# Minibinder variants against a putative heme oxygenase from Deinococcus

Target, the putative heme oxygenase: MIMSRLKHSTLEQHHEVEALMPVLQPDLTVSAYARLLTQVYSVVQPLEAGLQSLPLPEAFDLPARLKTPLLIQDLDAVSEPRPAPLPPLLPEGVPEALGVLYVLEGSTLGGQVIGRHLNRALGLTPGTGGAYFHAYGARTGAMWKAFAQAMNQSVASHEEDRVVDGARVAFGAFQRVLQGMPA

Starting minibinder: LIRKAEFFEEHKNDDIDLGSIFTNWIDELMDEGVSTKRFLLYLSIFMSVIEENGGESEVSESLGKKIADQFEKFDSGEITEEEASNLYPNFF

Here is the predicted structure of the unmutated complex.
Amino acid sequence: MIMSRLKHSTLEQHHEVEALMPVLQPDLTVSAYARLLTQVYSVVQPLEAGLQSLPLPEAFDLPARLKTPLLIQDLDAVSEPRPAPLPPLLPEGVPEALGVLYVLEGSTLGGQVIGRHLNRALGLTPGTGGAYFHAYGARTGAMWKAFAQAMNQSVASHEEDRVVDGARVAFGAFQRVLQGMPA
Amino acid sequence: LIRKAEFFEEHKNDDIDLGSIFTNWIDELMDEGVSTKRFLLYLSIFMSVIEENGGESEVSESLGKKIADQFEKFDSGEITEEEASNLYPNFF
């Protein structure tokens, strides 16, 4: 199934991105967190703009999954200037776009745990700078289940390589930005 | 520790989704001083058991026992942190 293949095929890139993320450090500062939010915006915003330009199946409910507004909210709350919109990162087609969405949706699964860490380390709540990492909150399980179902119903076996390629591109964009490079 | 099958037995007749159940466990583990990274490893184990059992959104007594057994193996070191991190690599 495509979800199992995605998990297996991207395991190492996931660990590499996690290793670059400072959010779990016990000595995280507001300054370091604000810098992280700006970096994440520079990946998520252009990826989501690319997703919005493609005719994804309605079952994915892309409007409910957009996280750029959460990043803007958080940047405002930590007193950072709103970054200018970046040019879209356009997937080659819908299968690749679904791979990009897999990475963005997978990043939400730890959201309640990371949100509690942000509260402990920095005093942040979803309303005061922690919205992006909190993500769907209590709805996280339902949102992930619905995503996995839509993927299993929408991806033909001959499209699976393209979905995996899209996910690898999205992980690569996160890796580059977290290392101080363009997405 | 509070991640045992007894929690699932206490709630088996409730209409409770898995996200809400895990949230309650996070709160209890945070009160016990468990690190954030270790919480994420519990989440990886939890999600792996759910996936292996058909992605069930609702709890059964047998599912709760499976989760509790895996958590005990993790607490004892039978499942290492590296092994746990590989079970469900889906957050950053």
């Amino acid at each position: 199934m495509i979800m199992s293949r995605l998990k297996h095929s991207t395991l190492e890139q996931h660990h590499e991105v996690e290793a670059l993320m400072p959010v779990l450090q016990p000595d995280l500062t507001v300054s370091a967190y604000a810098r992280l939010l700006t970096q994440v915006y520079s990946v998520v915003q252009p990826l989501e703009a690319g997703l919005q330009s493609l005719p994804l199946p309605e079952a994915f409910d892309l409007p409910a999954r957009l996280k750029t507004p959460l990043l803007i909210q958080d940047l405002d709350a930590v007193s950072e200037p709103r970054p200018a919109p970046l040019p879209p990162l356009l997937p080659e087609g819908v299968p690749e776009a679904l791979g990009v969405l897999y990475v963005l949706e997978g990043s939400t699964l730890g959201g309640q745990v990371i949100g509690r860490h942000l509260n402990r380390a920095l005093g942040l709540t979803p309303g005061t700078g922690g919205a992006y990492f909190h993500a769907y909150g209590a709805r996280t399980g339902a949102m992930w289940k619905a995503f996995a179902q839509a993927m299993n119903q929408s991806v033909a076996s001959h499209e699976e390589d393209r979905v995996v390629d899209g996910a690898r591109v999205a992980f690569g964009a996160f890796q580059r930005v977290l290392q101080g490079m363009p997405a | 520790l509070i991640r045992k099958a007894e929690f699932f037995e206490e709630h088996k007749n409730d209409d409770i989704d898995l996200g809400s159940i895990f949230t309650n466990w996070i709160d209890e583990l945070m009160d016990e001083g468990v690190s954030t990274k270790r919480f994420l490893l519990y989440l990886s184990i939890f999600m792996s058991v759910i996936e292996e059992n058909g992605g069930e959104s609702e709890v059964s007594e047998s599912l709760g026992k499976k989760i509790a057994d895996q958590f005990e193996k993790f607490d004892s070191g039978e499942i290492t942190e590296e092994e746990a991190s590989n079970l469900y690599p889906n957050f950053f």

All structures here, and all gains, losses and neutral effects, are computed estimates rather than measurements.

## The binder's C-terminal tail and helices 2 and 3

The first variant makes two swaps in the starting design, N86I+F92W. Binder N86, on helix 5, rests against target L11 and hydrogen-bonds to H15, while tail residue F92 sits among target H14, V17, V103, S107, F171 and F174. The pair is predicted to be very harmful, and the start remains the baseline. No reliable bound structure emerges. Tryptophan may be too large for the pocket, and isoleucine cannot keep the side-chain hydrogen bond, but their effects cannot be separated.

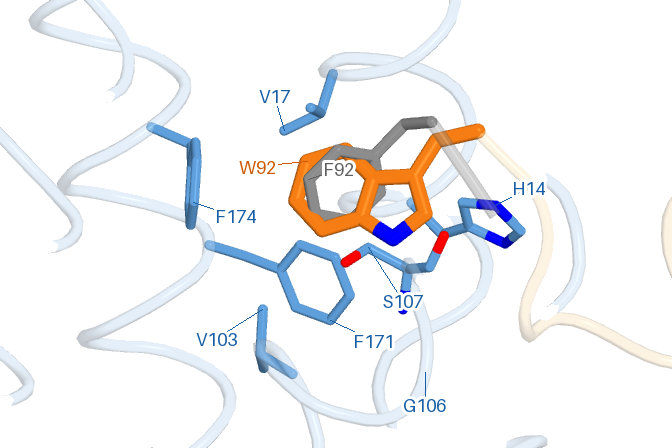
F92W, with the old side chain in gray, the new one in orange, and target residues including H14, V103 and F171 in blue. Here and below, any dashes link polar atoms that lie close in one sampled model; some don't hold up in repeat predictions, and the text doesn't count them.

I26F enlarges a helix 2 residue that touches target V113. This variant is expected to be a weaker binder than the baseline. The ring reaches target V113, R116 and R120, and binder D27 and D31 gain salt bridges to R120. However, binder T23 loses its hydrogen bond to target Q112, and binder N90 leaves target L109. The added bulk may shift how the binder sits.

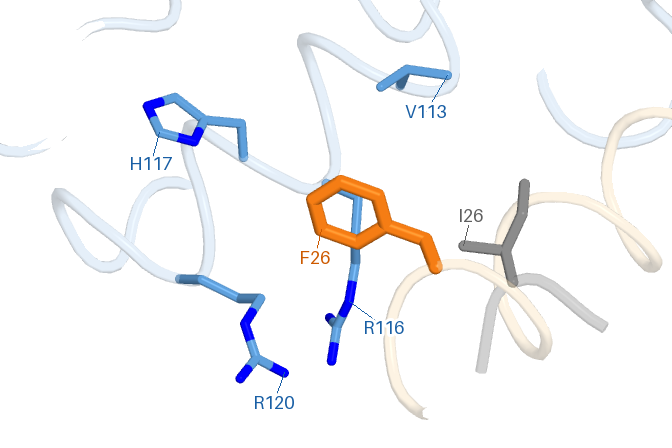
I26F beside target V113, R116, H117 and R120.

N90R changes a tail residue that lies against target L109. By the model, the variant is far less likely to bind. It cannot be placed on the target with confidence, so the cause is uncertain, but a long, charged side chain may not fit this stretch of the tail.

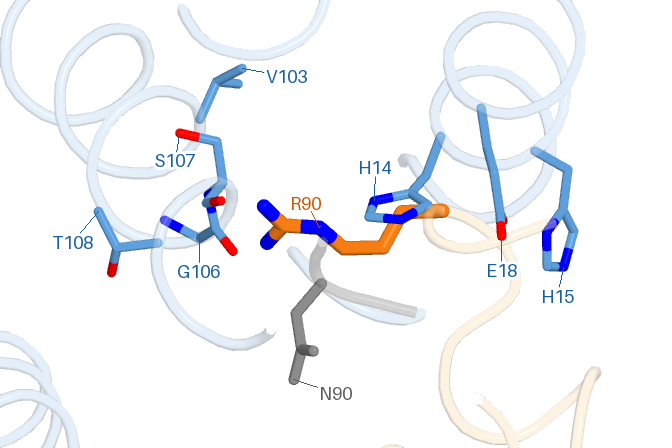
N90R, laid onto the baseline's pose, near target H14, E18 and S107.

In T36D+F91H, the old helix 3 threonine touches and hydrogen-bonds to target H117, and the old tail phenylalanine has a backbone hydrogen bond with target H14. Together the swaps are predicted to diminish binding sharply. The modelled complex is too uncertain to read. A new charge near H117, a more polar tail ring, or both could be responsible.

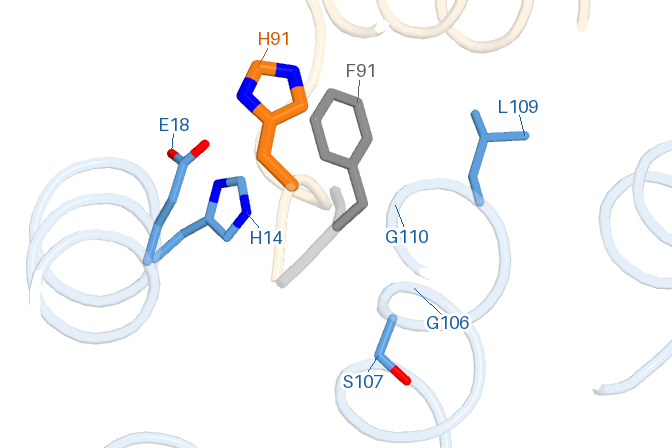
F91H among target H14, E18, S107 and L109.

F92S puts a small polar residue in place of the ring held by target H14, V17, V103, S107, F171 and F174. The result is expected to be a much weaker binder. No dependable binding mode appears, plausibly because serine leaves a largely hydrophobic pocket unfilled.

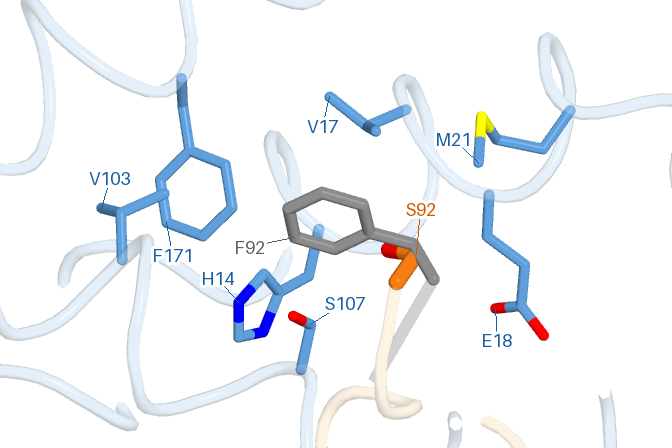
F92S with target H14, V17, V103 and F171.

On helix 3, L40V shortens a side chain that contacts target L24 and V113. The swap is predicted to be very harmful, so the baseline is still the starting design. The binder's placement becomes uncertain. Valine may fall short of the hydrophobic patch, and its branching near the backbone suits a helix less well.

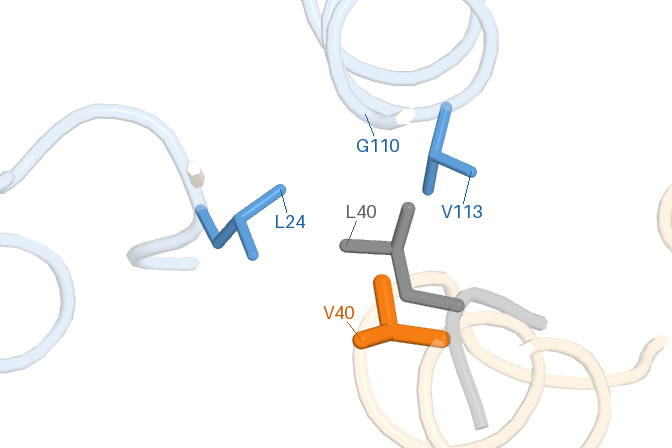
L40V facing target L24, G110 and V113.

Next door, F39A removes a ring that leans on target V113. This is predicted to boost binding greatly, and the variant becomes the baseline. Alanine only grazes V113, and binder I26 loses its contact there. Meanwhile, binder M30 gains packing on V113 and a backbone hydrogen bond with target R120, and binder T36 reaches target L24. The ring may have kept the helices from settling against the target.

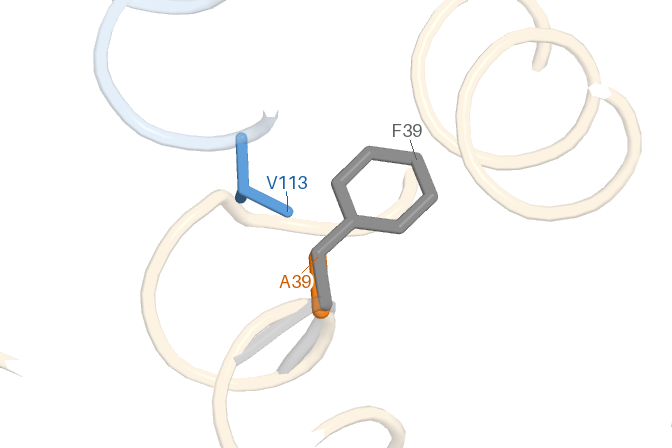
F39A next to target V113.

E51R reverses the charge of a helix 3 residue that forms a salt bridge with target K7. The variant is far less likely to bind than the new baseline, by the model. Arginine places a positive charge near the lysine, so repulsion probably replaces attraction. Binder F91 gains packing, but binder M47 and N90 leave target L109, and binder P89 leaves K7.

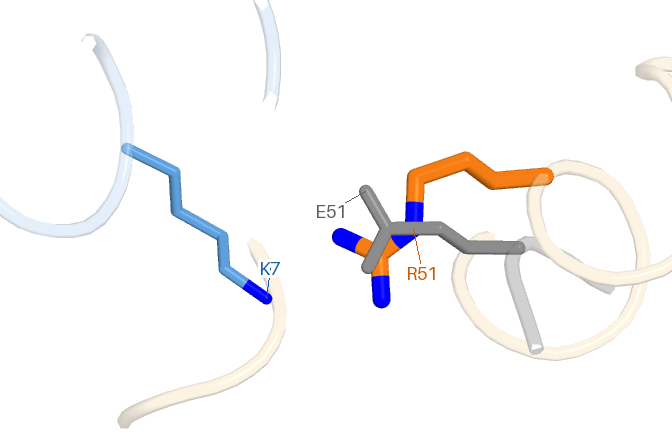
E51R opposite target K7.

F92L returns to the tail ring enclosed by target H14, V17, V103, S107, F171 and F174. The swap is predicted to be harmless, with no clear gain, and is not kept. Leucine retains these partners except V103, although binder F91 loses target M21 and V23. Set beside the serine result, this suggests that hydrophobic bulk matters more here than aromaticity.

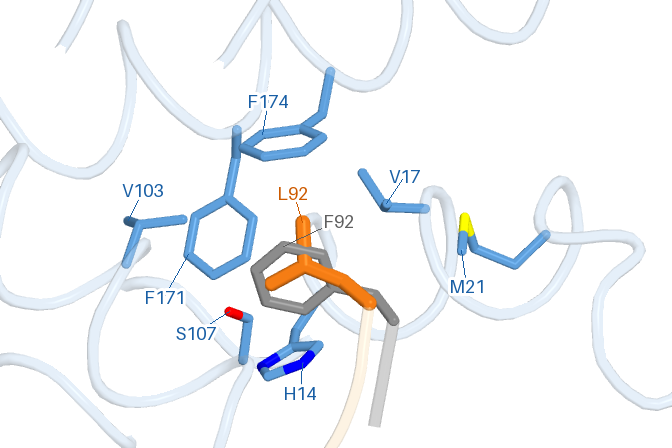
F92L among target H14, V17, F171 and F174.

## Around target L109, K7 and W144

G19F+T23Y puts two aromatic residues on helix 2, where G19 has no persistent target contact and T23 now only brushes target Q112. The variant is expected to be a stronger binder, and both swaps join F39A in the baseline. F19 lies on target G141 and K145. Y23 packs against target Q112 and T140 and hydrogen-bonds to the backbone of L109. Binder D17, L43 and M47 also gain contacts, while N86, Y88 and N90 lose some. The larger side chains seem to bridge a gap to the target, though neither can be credited alone.

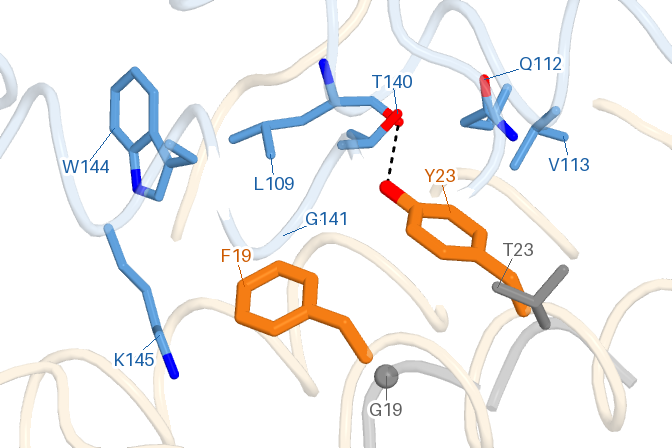
G19F+T23Y with target L109, Q112, T140, G141 and K145.

P89L replaces the tail proline nestled against target K7, L11 and H14. It is predicted to diminish binding. Leucine keeps L11 and H14 but loses K7, and binder F19 slips off target K145, although binder D31 gains a salt bridge to target R120. Proline's rigid ring may help hold the tail in shape.

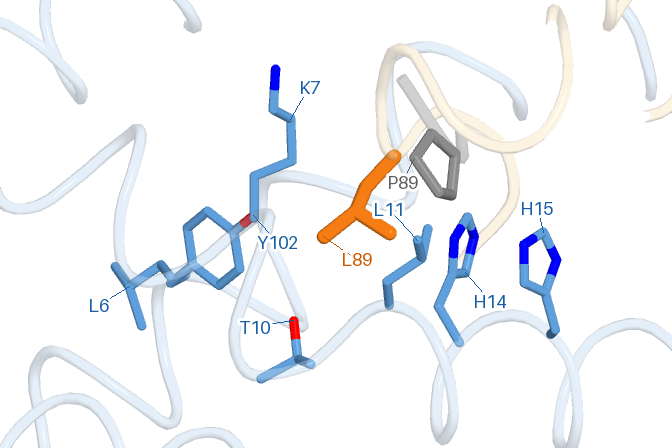
P89L near target K7, L11 and H14.

L43R+S85Y alters a helix 3 leucine resting on target L109 and a helix 5 serine that just reaches target H15. By the model, this variant is much less likely to bind. R43 still meets L109, and Y85 packs against target H15 and E18, hydrogen-bonding to the latter. Binder D17 and F19 lose target K145, and binder T36 loses target L24. Burying a charge beside L109 is a plausible cost, but this pair alone cannot establish that.

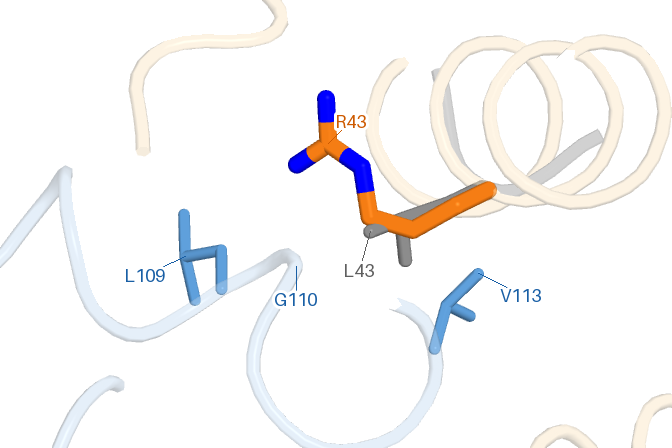
L43R beside target L109, G110 and V113.

Y88F removes the hydroxyl from a tail tyrosine that contacts target K7 and W144. The variant is expected to bind about as well as the baseline, which keeps tyrosine. Phenylalanine holds both partners and adds target L109, so the hydroxyl appears dispensable.

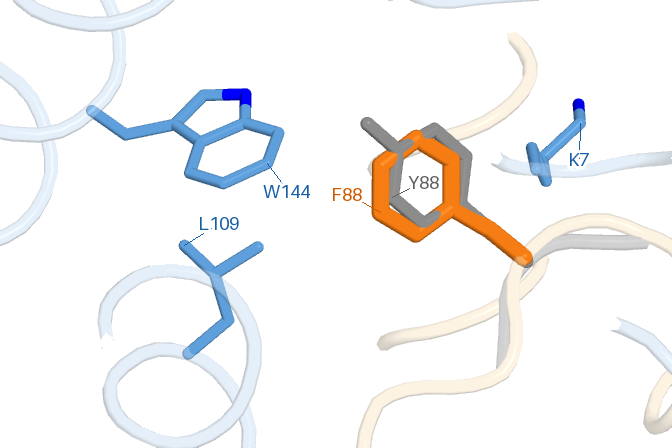
Y88F with target K7, L109 and W144.

Y88K trades the same ring, lying against target K7 and W144, for a flexible, positive side chain. This swap is predicted to be harmful. Lysine touches K7 but not W144, and the binder also loses contacts with target K145 and R116. An aromatic ring probably suits this spot better than a positive charge beside K7.

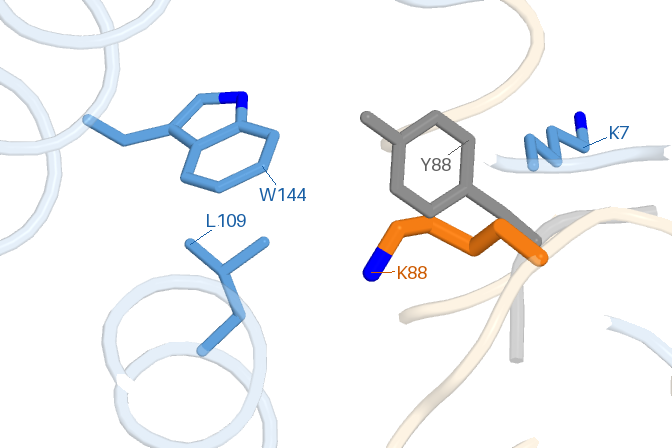
Y88K with target K7, L109 and W144.

## Helix 1, the interface rim and helix 3

K4F changes a residue on binder helix 1 that has no lasting contact with the target. It is predicted to be helpful and is carried into the baseline. F4 makes no lasting contact either. Elsewhere, binder Y23, M30 and E51 gain packing on target V113, H117 and K7, respectively, while some contacts with target K145 and G110 disappear. The effect may be indirect, and the contacts do not explain it.

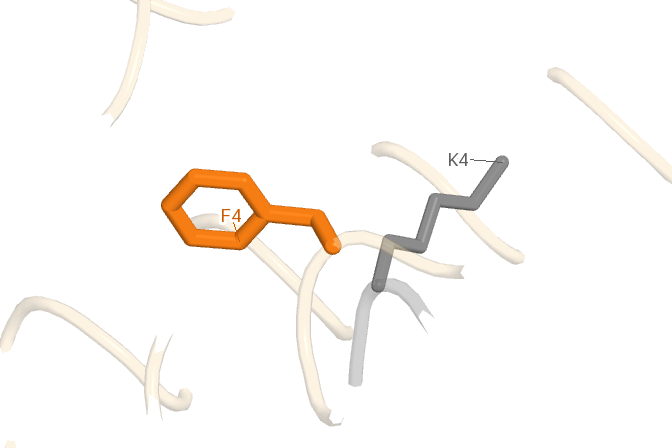
K4F, with no target residue close enough to draw.

S85Y now comes alone, replacing a serine that skims target L11 and H15. By the model, the variant is about as likely to bind as the baseline, and it is not adopted. Tyrosine packs on H15, makes a backbone hydrogen bond with it and hydrogen-bonds to target E18. Binder N86 loses its own bond to H15, perhaps cancelling the gain. This points to L43R as the likely problem in the earlier pair, though the baseline has since changed.

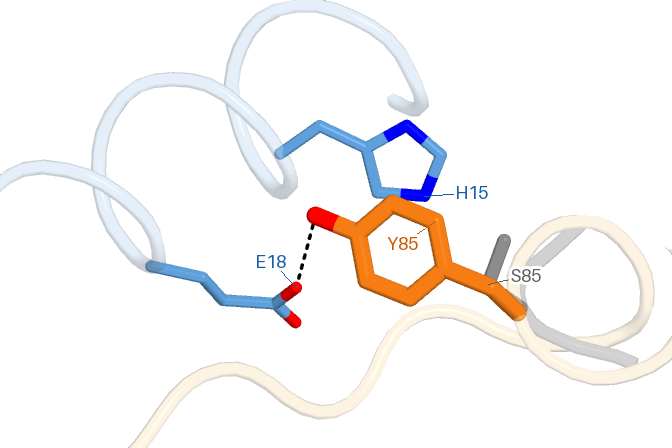
S85Y next to target H15 and E18.

D17L+L43G replaces a loop aspartate in glancing contact with target G141 and A142, along with the helix 3 leucine on target L109. The variant is expected to be a weaker binder and is set aside. L17 settles on A142, but G43 has no stable target contact, and binder Y23 and M30 lose some packing. Glycine may leave a cavity and loosen the helix, although D17L could also contribute.

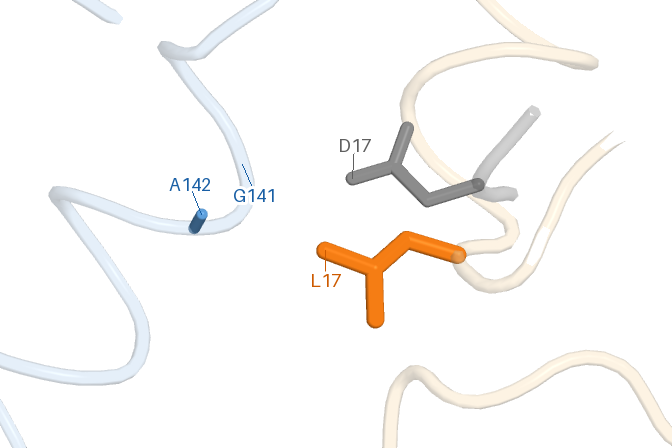
D17L near target G141 and A142.

## The whole interface

The best design carries K4F+G19F+T23Y+F39A. It is expected to be a much stronger binder than the start, and its interface is modelled with confidence.

Its sequence: LIRFAEFFEEHKNDDIDLFSIFYNWIDELMDEGVSTKRALLYLSIFMSVIEENGGESEVSESLGKKIADQFEKFDSGEITEEEASNLYPNFF

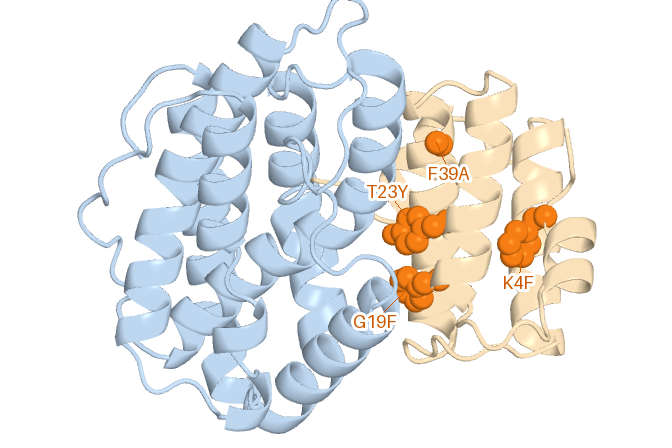
The final complex, with the target in pale blue, the binder in pale orange and the side chains changed from the start as orange spheres.

The predictions favor hydrophobic cover over target L109 and V113, supplied by binder L40, L43 and M47, with a small residue at binder position 39. On helix 2 they favor aromatics at 19 and 23, tested only as a pair, which reach target G141 and the stretch from L109 to V113. Acidic residues suit the target's positive charges: binder E51 pairs with target K7, and binder D27, D31 and E56 with target R116, R120 and K145, though only E51 is tested by a swap. Binder T36 and N86 supply hydrogen bonds to target H117 and H15.

In the binder's tail, the predictions favor an aromatic at 88, proline at 89 and a sizeable hydrophobe, phenylalanine or leucine, at 92. The exact seating varies: in the final model, binder F91 lies against target V103, S107 and F171, while F92 meets target E18, M21, V23, G110 and I114.

The predictions disfavor positive charge near target K7, arginine at binder position 90 and probably at 43, valine at 40, serine at 92 and phenylalanine at 26 or 39. Added bulk appears useful where there is a gap to fill, and new contacts alone are a poor guide to predicted binding.